Mutations in a minibinder designed against a TIGR03067 domain-containing protein

The target was a TIGR03067 domain-containing protein from a Planctomycetales bacterium, possibly a single domain of it.

Target sequence: MLQGSWTLVSGEQDGVEIPAADLDEYHLTITGNRHLVQWAGAVLEGTHTIDESQTPIAIDSADSVGPFEGMSLKGIVELDGNQLNICFAAPGQPRPTEFTTRDNKATVLHRWKRQDQ

Starting binder sequence: SNLSIKEIMNEFIKEVIEEINKDKEEVYKEYLSELKKAPKNKKERKESYKNQYAIFEEKMKALNEKLEELQ

Predicted structure:
């Protein structure tokens, strides 16, 4: 379901749209409960847990490599076949209820498309 | 008593950990805020992203080392 490689279609970070020219600087690979993320020139690794009983579906992320180590992020996820939308609040902030960064400081929204072979 | 002293020390350690985690939250927020100030030129913007990540990484490393000392 979430398994695979994903390329960024659009994103919004702290209320600012990611420039179209930068979308190729973002990549996501999900394997089991682990993720590898290329984000704005950095490479991040971590684990996540999914709670499908929530609406929107809840995701908790904990990165284990790099400067995000020890940070726990609360987010929401929605998957429509080949489109994956993920929205995370800043650490220490409540889980988002909508896929938007509007009026939420340091909230990140990424819209991914499954990478074709 | 030993128990009373341990309780005071444990509560103090808890408070220090909470403050460090709050500092980490602020460092993350600052990093994202700096990303949106990036130059319009793509080459300059990539360099800005690299520099801001390095600052963020250094600050987080220092805070994580403080957390390790408390364990």
């Amino acid at each position: 379901m979430l398994q695979g490689s994903w390329t960024l279609v659009s994103g919004e970070q702290d209320g600012v749209e990611i420039p179209a020219a930068d979308l190729d600087e973002y990549h996501l690979t999900i394997t089991g409960n682990r993720h590898l993320v290329q984000w704005a020139g950095a490479v991040l690794e971590g684990t996540h847990t999914i709670d499908e009983s929530q609406t929107p579906i809840a995701i908790d992320s904990a990165d284990s490599v790099g400067p995000f180590e020890g940070m726990s992020l609360k987010g929401i996820v929605e998957l429509d076949g080949n489109q994956l939308n993920i929205c995370f609040a800043a650490p220490g902030q409540p889980r988002p209820t909508e896929f938007t960064t509007r009026d939420n400081k340091a909230t990140v929204l990424h819209r991914w498309k499954r990478q074709d072979q | 008593s030993n128990l009373s002293i341990k309780e005071i020390m444990n509560e103090f350690i808890k408070e220090v950990i909470e403050e460090i985690n709050k500092d980490k939250e602020e460092v993350y927020k600052e990093y994202l805020s700096e990303l949106k100030k990036a130059p319009k030129n793509k080459k300059e913007r990539k360099e800005s992203y690299k520099n801001q990540y390095a600052i963020f990484e250094e600050k987080m490393k220092a805070l994580n080392e403080k957390l390790e000392e408390l364990q």

None of the binders was made or assayed, and all structures and binding effects are computed predictions.

Variant 1 changed binder L to Y at position 32 and R to V at position 45. Predicted binding was greatly diminished relative to the baseline, the best design so far and here the starting one. No reliable complex was modelled. In helix 1, L32 had rested against target W39, A106 and V108, while R45 in helix 2 had touched target P19 and formed a salt bridge with target D22. Crowding by tyrosine, loss of the charge, or both could have been responsible.

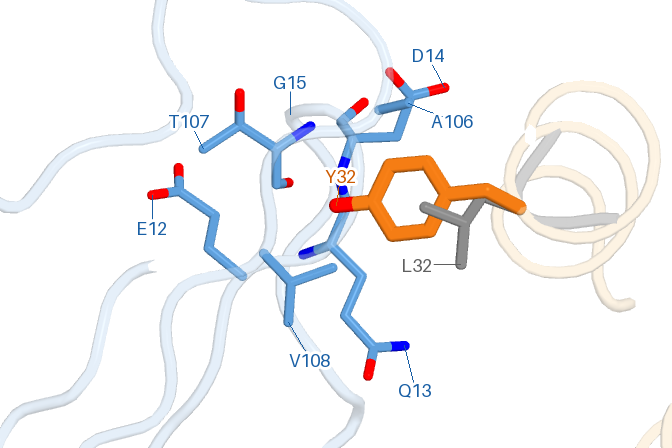
Binder L to Y at position 32, overlaid on the baseline pose near target D14, A106 and V108, with the old side chain gray, the new one orange and target residues blue. Here and below, any dashes link polar atoms that lie close in one sampled model; some don't hold up in repeat predictions, and the text doesn't count them.

Variant 2, K to R at position 36 with E to A at position 57, was predicted to be binding-neutral. In helix 1, arginine preserved the lysine's salt bridge to target D14 and its contact with V16, consistent with either cation serving there. In helix 2, alanine only grazed target P67, which the glutamate had lain against. The baseline was kept.

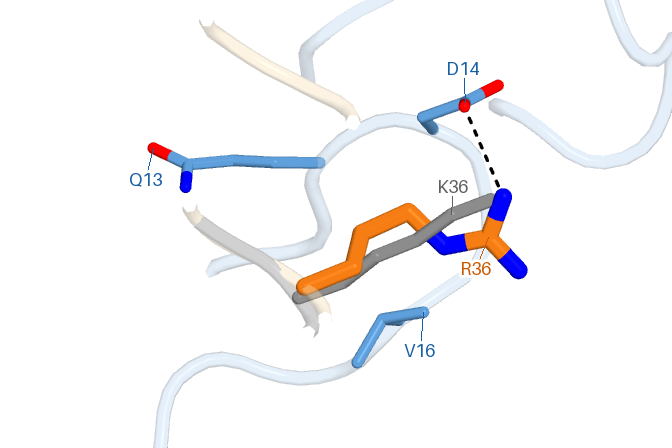
K to R at binder position 36, with target Q13, D14 and V16.

In variant 3, K to E at position 29 and R to V at position 45 were predicted to strongly disfavor complex formation. The binder could not be placed with confidence. Its K29, in helix 1, had contacted target A106. Both mutations made the binder more negative against an acidic target, and the repeated loss of the bridge to target D22 cast suspicion on position 45.

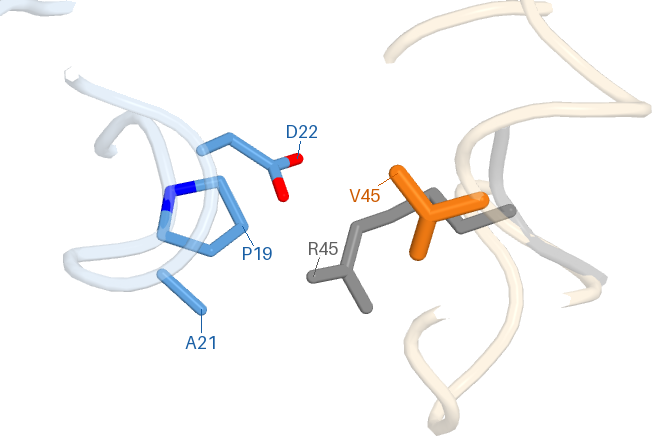
R to V at binder position 45, overlaid on the baseline pose near target P19, A21 and D22.

Carrying Y to F at position 28 and R to N at position 45, variant 4 was expected to bind far worse than the baseline. No dependable pose emerged. Binder Y28, in helix 1, had sat among target F68, M71, A90 and P91. Phenylalanine retained the ring, whereas asparagine lacked arginine's reach and charge, making position 45 the likelier cause.

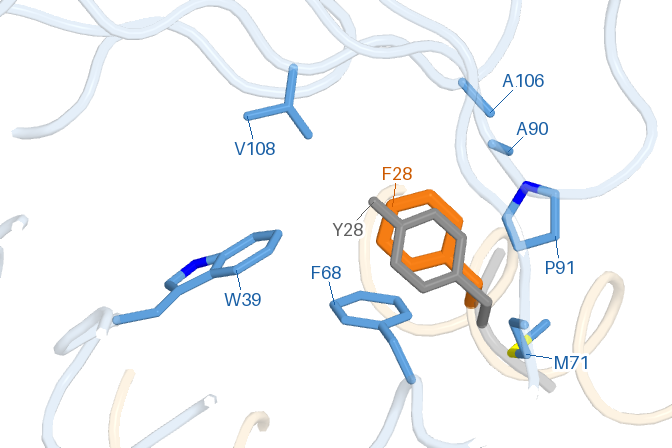
Y to F at binder position 28, with target W39, F68, M71, A90 and P91.

Relative to the baseline, variant 5, with F to V at position 56 and M to K at position 60, was predicted to bind worse. In helix 2, valine still reached target P67 but lost F68. Lysine gave up methionine's contact with target M71, gaining a salt bridge to E69 and a hydrogen bond to the G66 backbone. These polar gains apparently did not repay the lost nonpolar packing.

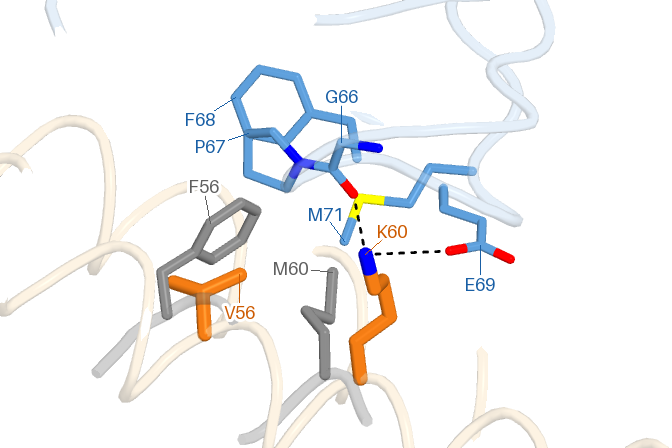
F to V at binder position 56 and M to K at 60, with target G66, P67, F68, E69 and M71.

In variant 6, E to I at position 25 and R to Y at position 45 made for a worse binder in the model. The pose shifted, and position 25, in helix 1, traded target P91 for M71. Tyrosine lay against target V16 and P19 and hydrogen-bonded to the E17 backbone. Binder K46 took over the salt bridge to target D22, but the rearrangement cost other contacts, including binder L32 with target W39.

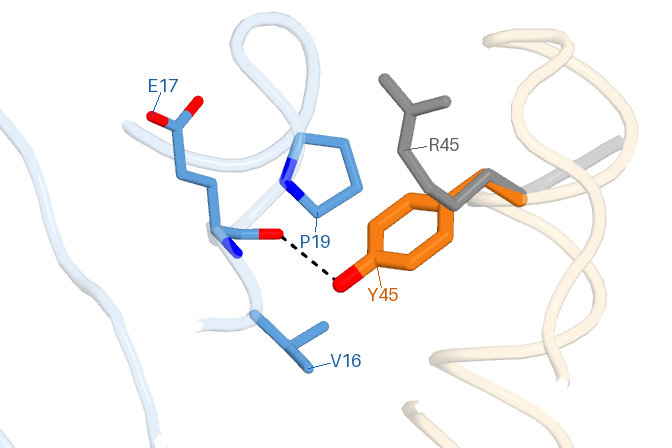
R to Y at binder position 45, with the old binder overlaid on the new pose near target V16, E17 and P19.

Variant 7 changed E to H at position 25 and K to Q at position 42. Predicted binding was diminished. Histidine contacted target Q93 instead of P91. Binder K42, in helix 2, had hydrogen-bonded to the backbone of target A21 and formed a salt bridge with target D24, whereas glutamine only brushed A21. Losing this polar anchor plausibly contributed.

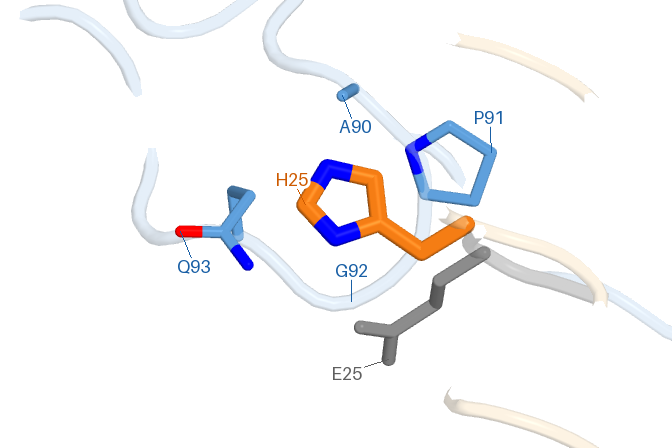
E to H at binder position 25, with target P91, G92 and Q93.

Variant 8, E to L at position 25 with K to L at position 42, was a large predicted loss for binding. The model found no convincing arrangement. Leucine could supply neither lysine's hydrogen bond to target A21 nor its charge for target D24, although the change beside target P91 may also have mattered.

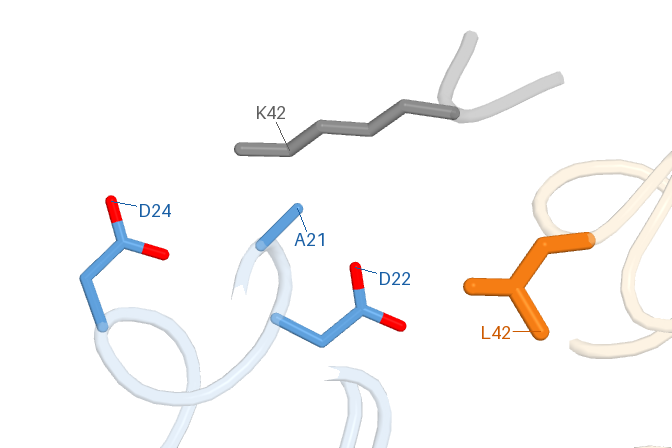
K to L at binder position 42, overlaid on the baseline pose near target A21, D22 and D24.

In variant 9, Y to F at position 53 and N to L at position 64 were predicted to favor complex formation. Both lay in helix 2. Phenylalanine kept the contacts with target A42 and P67 and added L44, a nonpolar setting that may suit a ring without a hydroxyl. Leucine settled against target E69, which asparagine had scarcely reached. Elsewhere, binder E25 left target P91 to hydrogen-bond with Q93. The contributions were not separable, and both mutations entered the baseline.

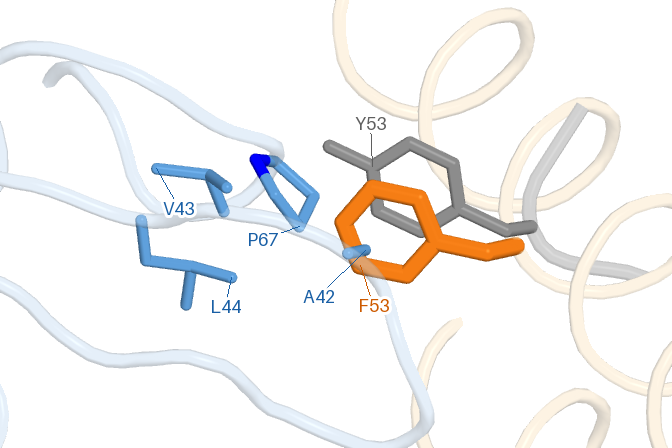
Y to F at binder position 53, with target A42, L44 and P67.

Carrying K to S at position 36 and F to Y at position 53, variant 10 was expected to bind worse than the new baseline. Serine still touched target V16 but lost the salt bridge and backbone hydrogen bond to target D14, presumably being too short and uncharged. The restored tyrosine no longer met target L44. Either change could account for the decline.

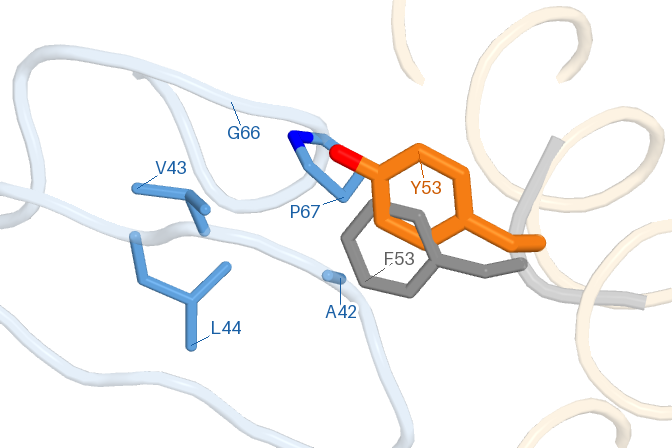
F to Y at binder position 53, with target A42, L44 and P67.

Relative to the baseline, variant 11, with Y to F at position 31 and K to E at position 42, was predicted to bind far worse. The ring at position 31, in helix 1, moved from target W39 to F68. Glutamate still touched target A21 but lost the hydrogen bond there and the salt bridge to target D24. Placing an acid near target D22, D24 and E25 probably added repulsion.

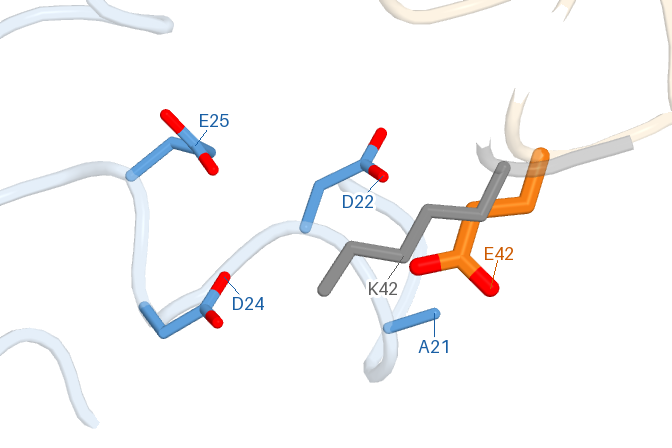
K to E at binder position 42, with target A21, D22, D24 and E25.

In variant 12, E to A at position 25 and M to Q at position 60 made for a worse binder in the prediction. Alanine lost the hydrogen bond to target Q93 and only skimmed P91. Glutamine retained methionine's contacts with target P67 and M71, though a polar amide may suit them less. Binder Y28 and Y31 also lost contact with target W39.

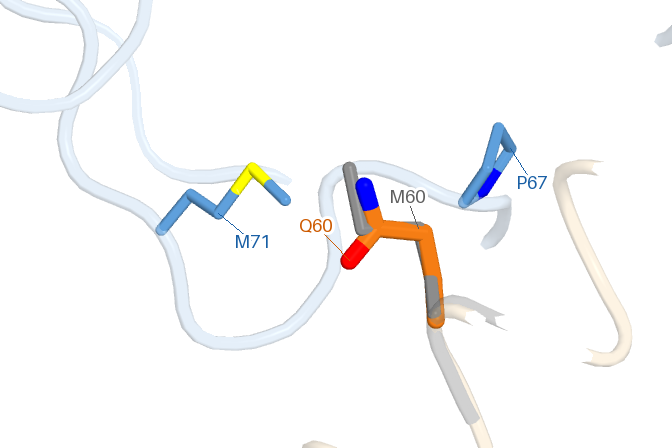
M to Q at binder position 60, with target P67 and M71.

Variant 13 changed L to Q at position 32 and F to L at position 53. Predicted binding was sharply diminished. No trustworthy pose was obtained. Binder L32 had contacted target D14, A106 and V108, and binder F53 had covered target A42, L44 and P67. A polar group at the first site and a smaller side chain at the second may have weakened the hydrophobic grip of both helices.

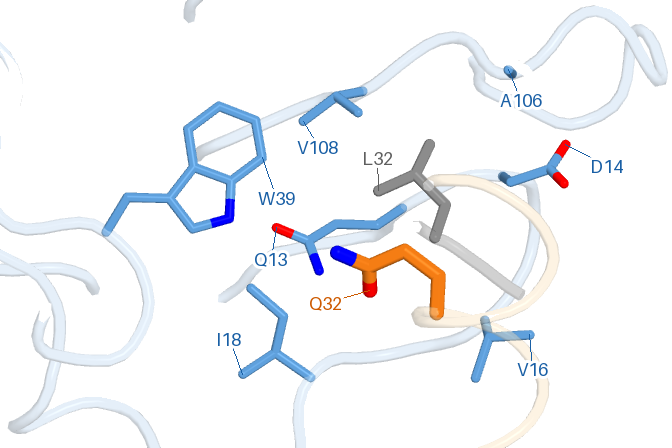
L to Q at binder position 32, overlaid on the baseline pose near target D14, W39, A106 and V108.

Variant 14, Y to R at position 49 with F to Y at position 53, was a predicted loss for binding. Binder Y49, in helix 2, had hydrogen-bonded to target D22 and leaned on A40. Arginine formed salt bridges with target D22 and E25 but left A40, and binder K42 lost its bridge to target D24. Added charge thus guaranteed no gain. Tyrosine at 53 kept target L44 this time, so that contact could not explain the result.

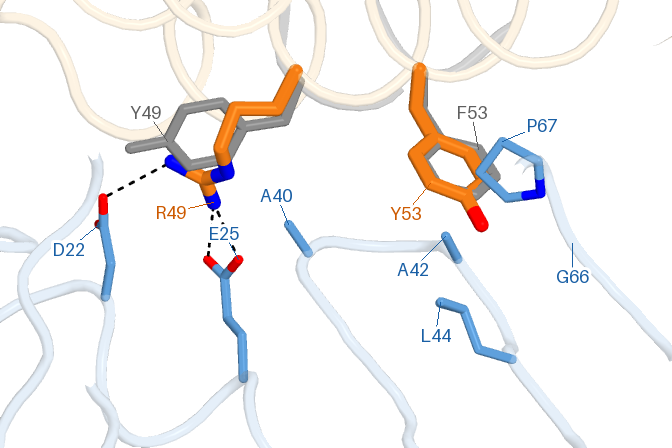
Y to R at binder position 49 and F to Y at 53, with target D22, E25, A40, A42, L44 and P67.

In variant 15, E to A at position 25 and K to L at position 42 were predicted to strongly disfavor complex formation. The binder's placement became uncertain. The side chains that had bonded to target Q93, A21 and D24 were gone. The same alanine had been less damaging in variant 12, which pointed toward the missing lysine.

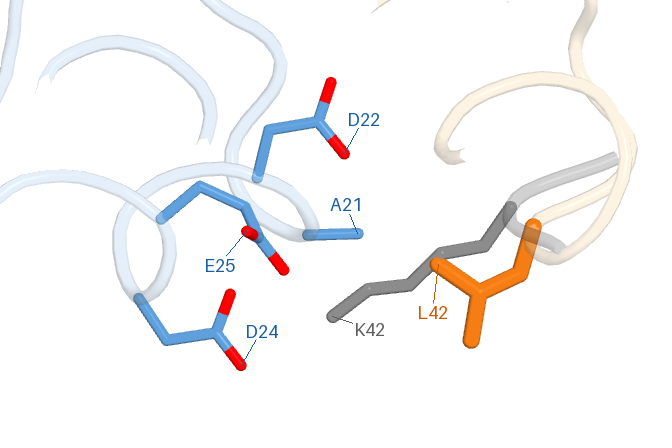
K to L at binder position 42, overlaid on the baseline pose near target A21, D22, D24 and E25.

Carrying N to I at position 21 and Y to F at position 28, variant 16 was expected to bind better than the baseline. In helix 1, isoleucine came just within reach of target G92, where asparagine had made no steady contact. Phenylalanine kept target F68, A90, P91 and A106 and exchanged W39 for V108. This nonpolar pocket may prefer a plain ring, though neither mutation was isolated. Both were carried forward, strengthening the case against position 45 in variant 4.

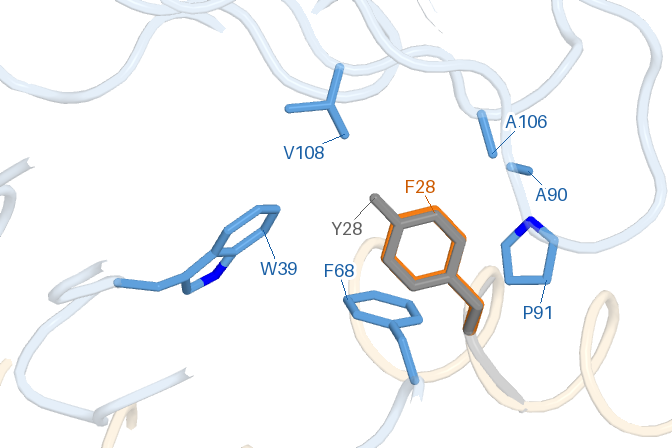
Y to F at binder position 28, with target W39, F68, A90, P91, A106 and V108.

Relative to this baseline, variant 17, with K to E at position 46 and F to Y at position 56, was predicted to bind far worse. No credible complex resulted. In helix 2, K46 had formed a salt bridge with target E25, which glutamate would be expected to repel. Tyrosine may also have brought an unwelcome hydroxyl against target P67 and F68, the phenylalanine's partners.

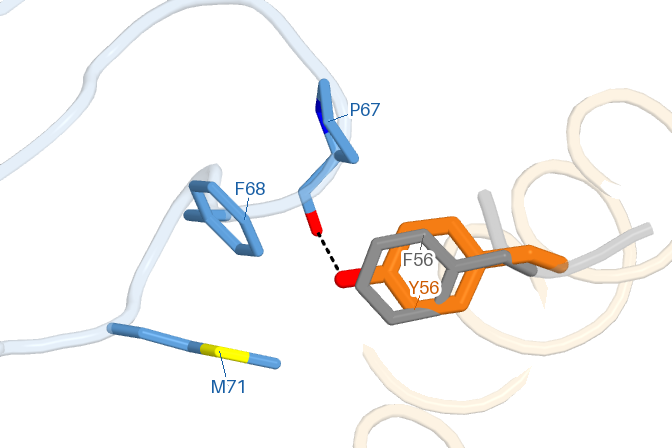
F to Y at binder position 56, with target P67, F68 and M71.

In variant 18, I to Y at position 5 and L to F at position 32 made for a much worse binder in the model. Position 5, in helix 1, had no lasting target contact before or after. Leucine had touched target A106, whereas phenylalanine met Q13, D14, W39 and V108. These broader contacts did not explain the loss, although a strained fit or disturbed binder packing was possible.

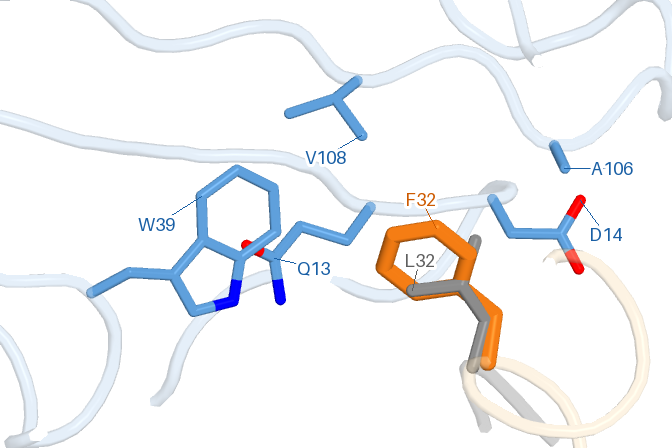
L to F at binder position 32, with target Q13, D14, W39, A106 and V108.

Variant 19 changed L to F at position 3 and K to E at position 22. Predicted binding was essentially unaffected. Neither position, in the N-terminal loop and helix 1 respectively, engaged the target steadily before or after, which probably explains why even a charge reversal was tolerated. The baseline was retained.

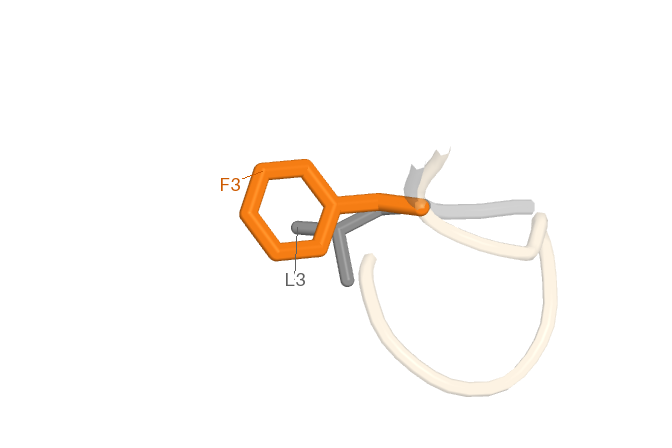
L to F at binder position 3, with no target residue near enough to be drawn.

The best design overall was variant 16, combining N to I at position 21, Y to F at 28, Y to F at 53 and N to L at 64. It had a confidently modelled interface and was predicted to bind far better than the starting design.

Final binder sequence: SNLSIKEIMNEFIKEVIEEIIKDKEEVFKEYLSELKKAPKNKKERKESYKNQFAIFEEKMKALLEKLEELQ

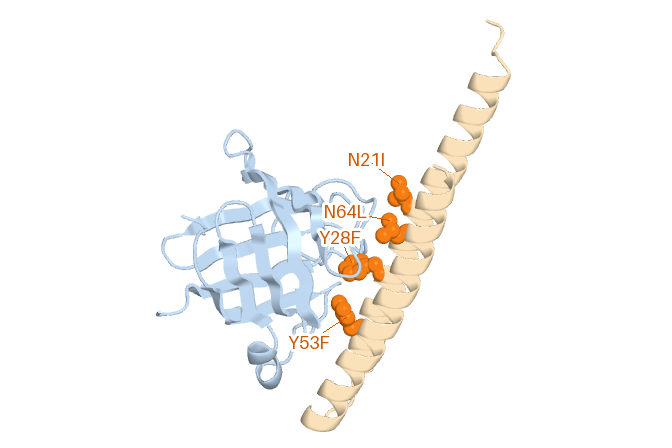
The whole final complex, with the target pale blue, the binder pale orange and side chains differing from the start as orange spheres.

Because mutations came in pairs, preferences at single positions remained inferences. The predictions favored phenylalanine on the target's nonpolar patches, with binder F28 against F68, A90, P91, A106 and V108, binder F53 against A42, L44 and P67, and binder F56 against P67 and F68. Leucine was favored at binder position 32 and methionine at 60, with I21 and L64 as plausible additions at the edges.

The predictions also favored cations facing the target's acids, namely lysine or arginine at binder position 36 for D14, lysine at 42 for D24, arginine at 45 for D22 and lysine at 46 for E25. Binder Y49 and E25 supplied hydrogen bonds to target D22 and Q93, respectively. They argued against neutralizing or reversing those positive charges, replacing binder E25 or Y49, shrinking the rings at 53 and 56, or placing aromatic or polar side chains at 32.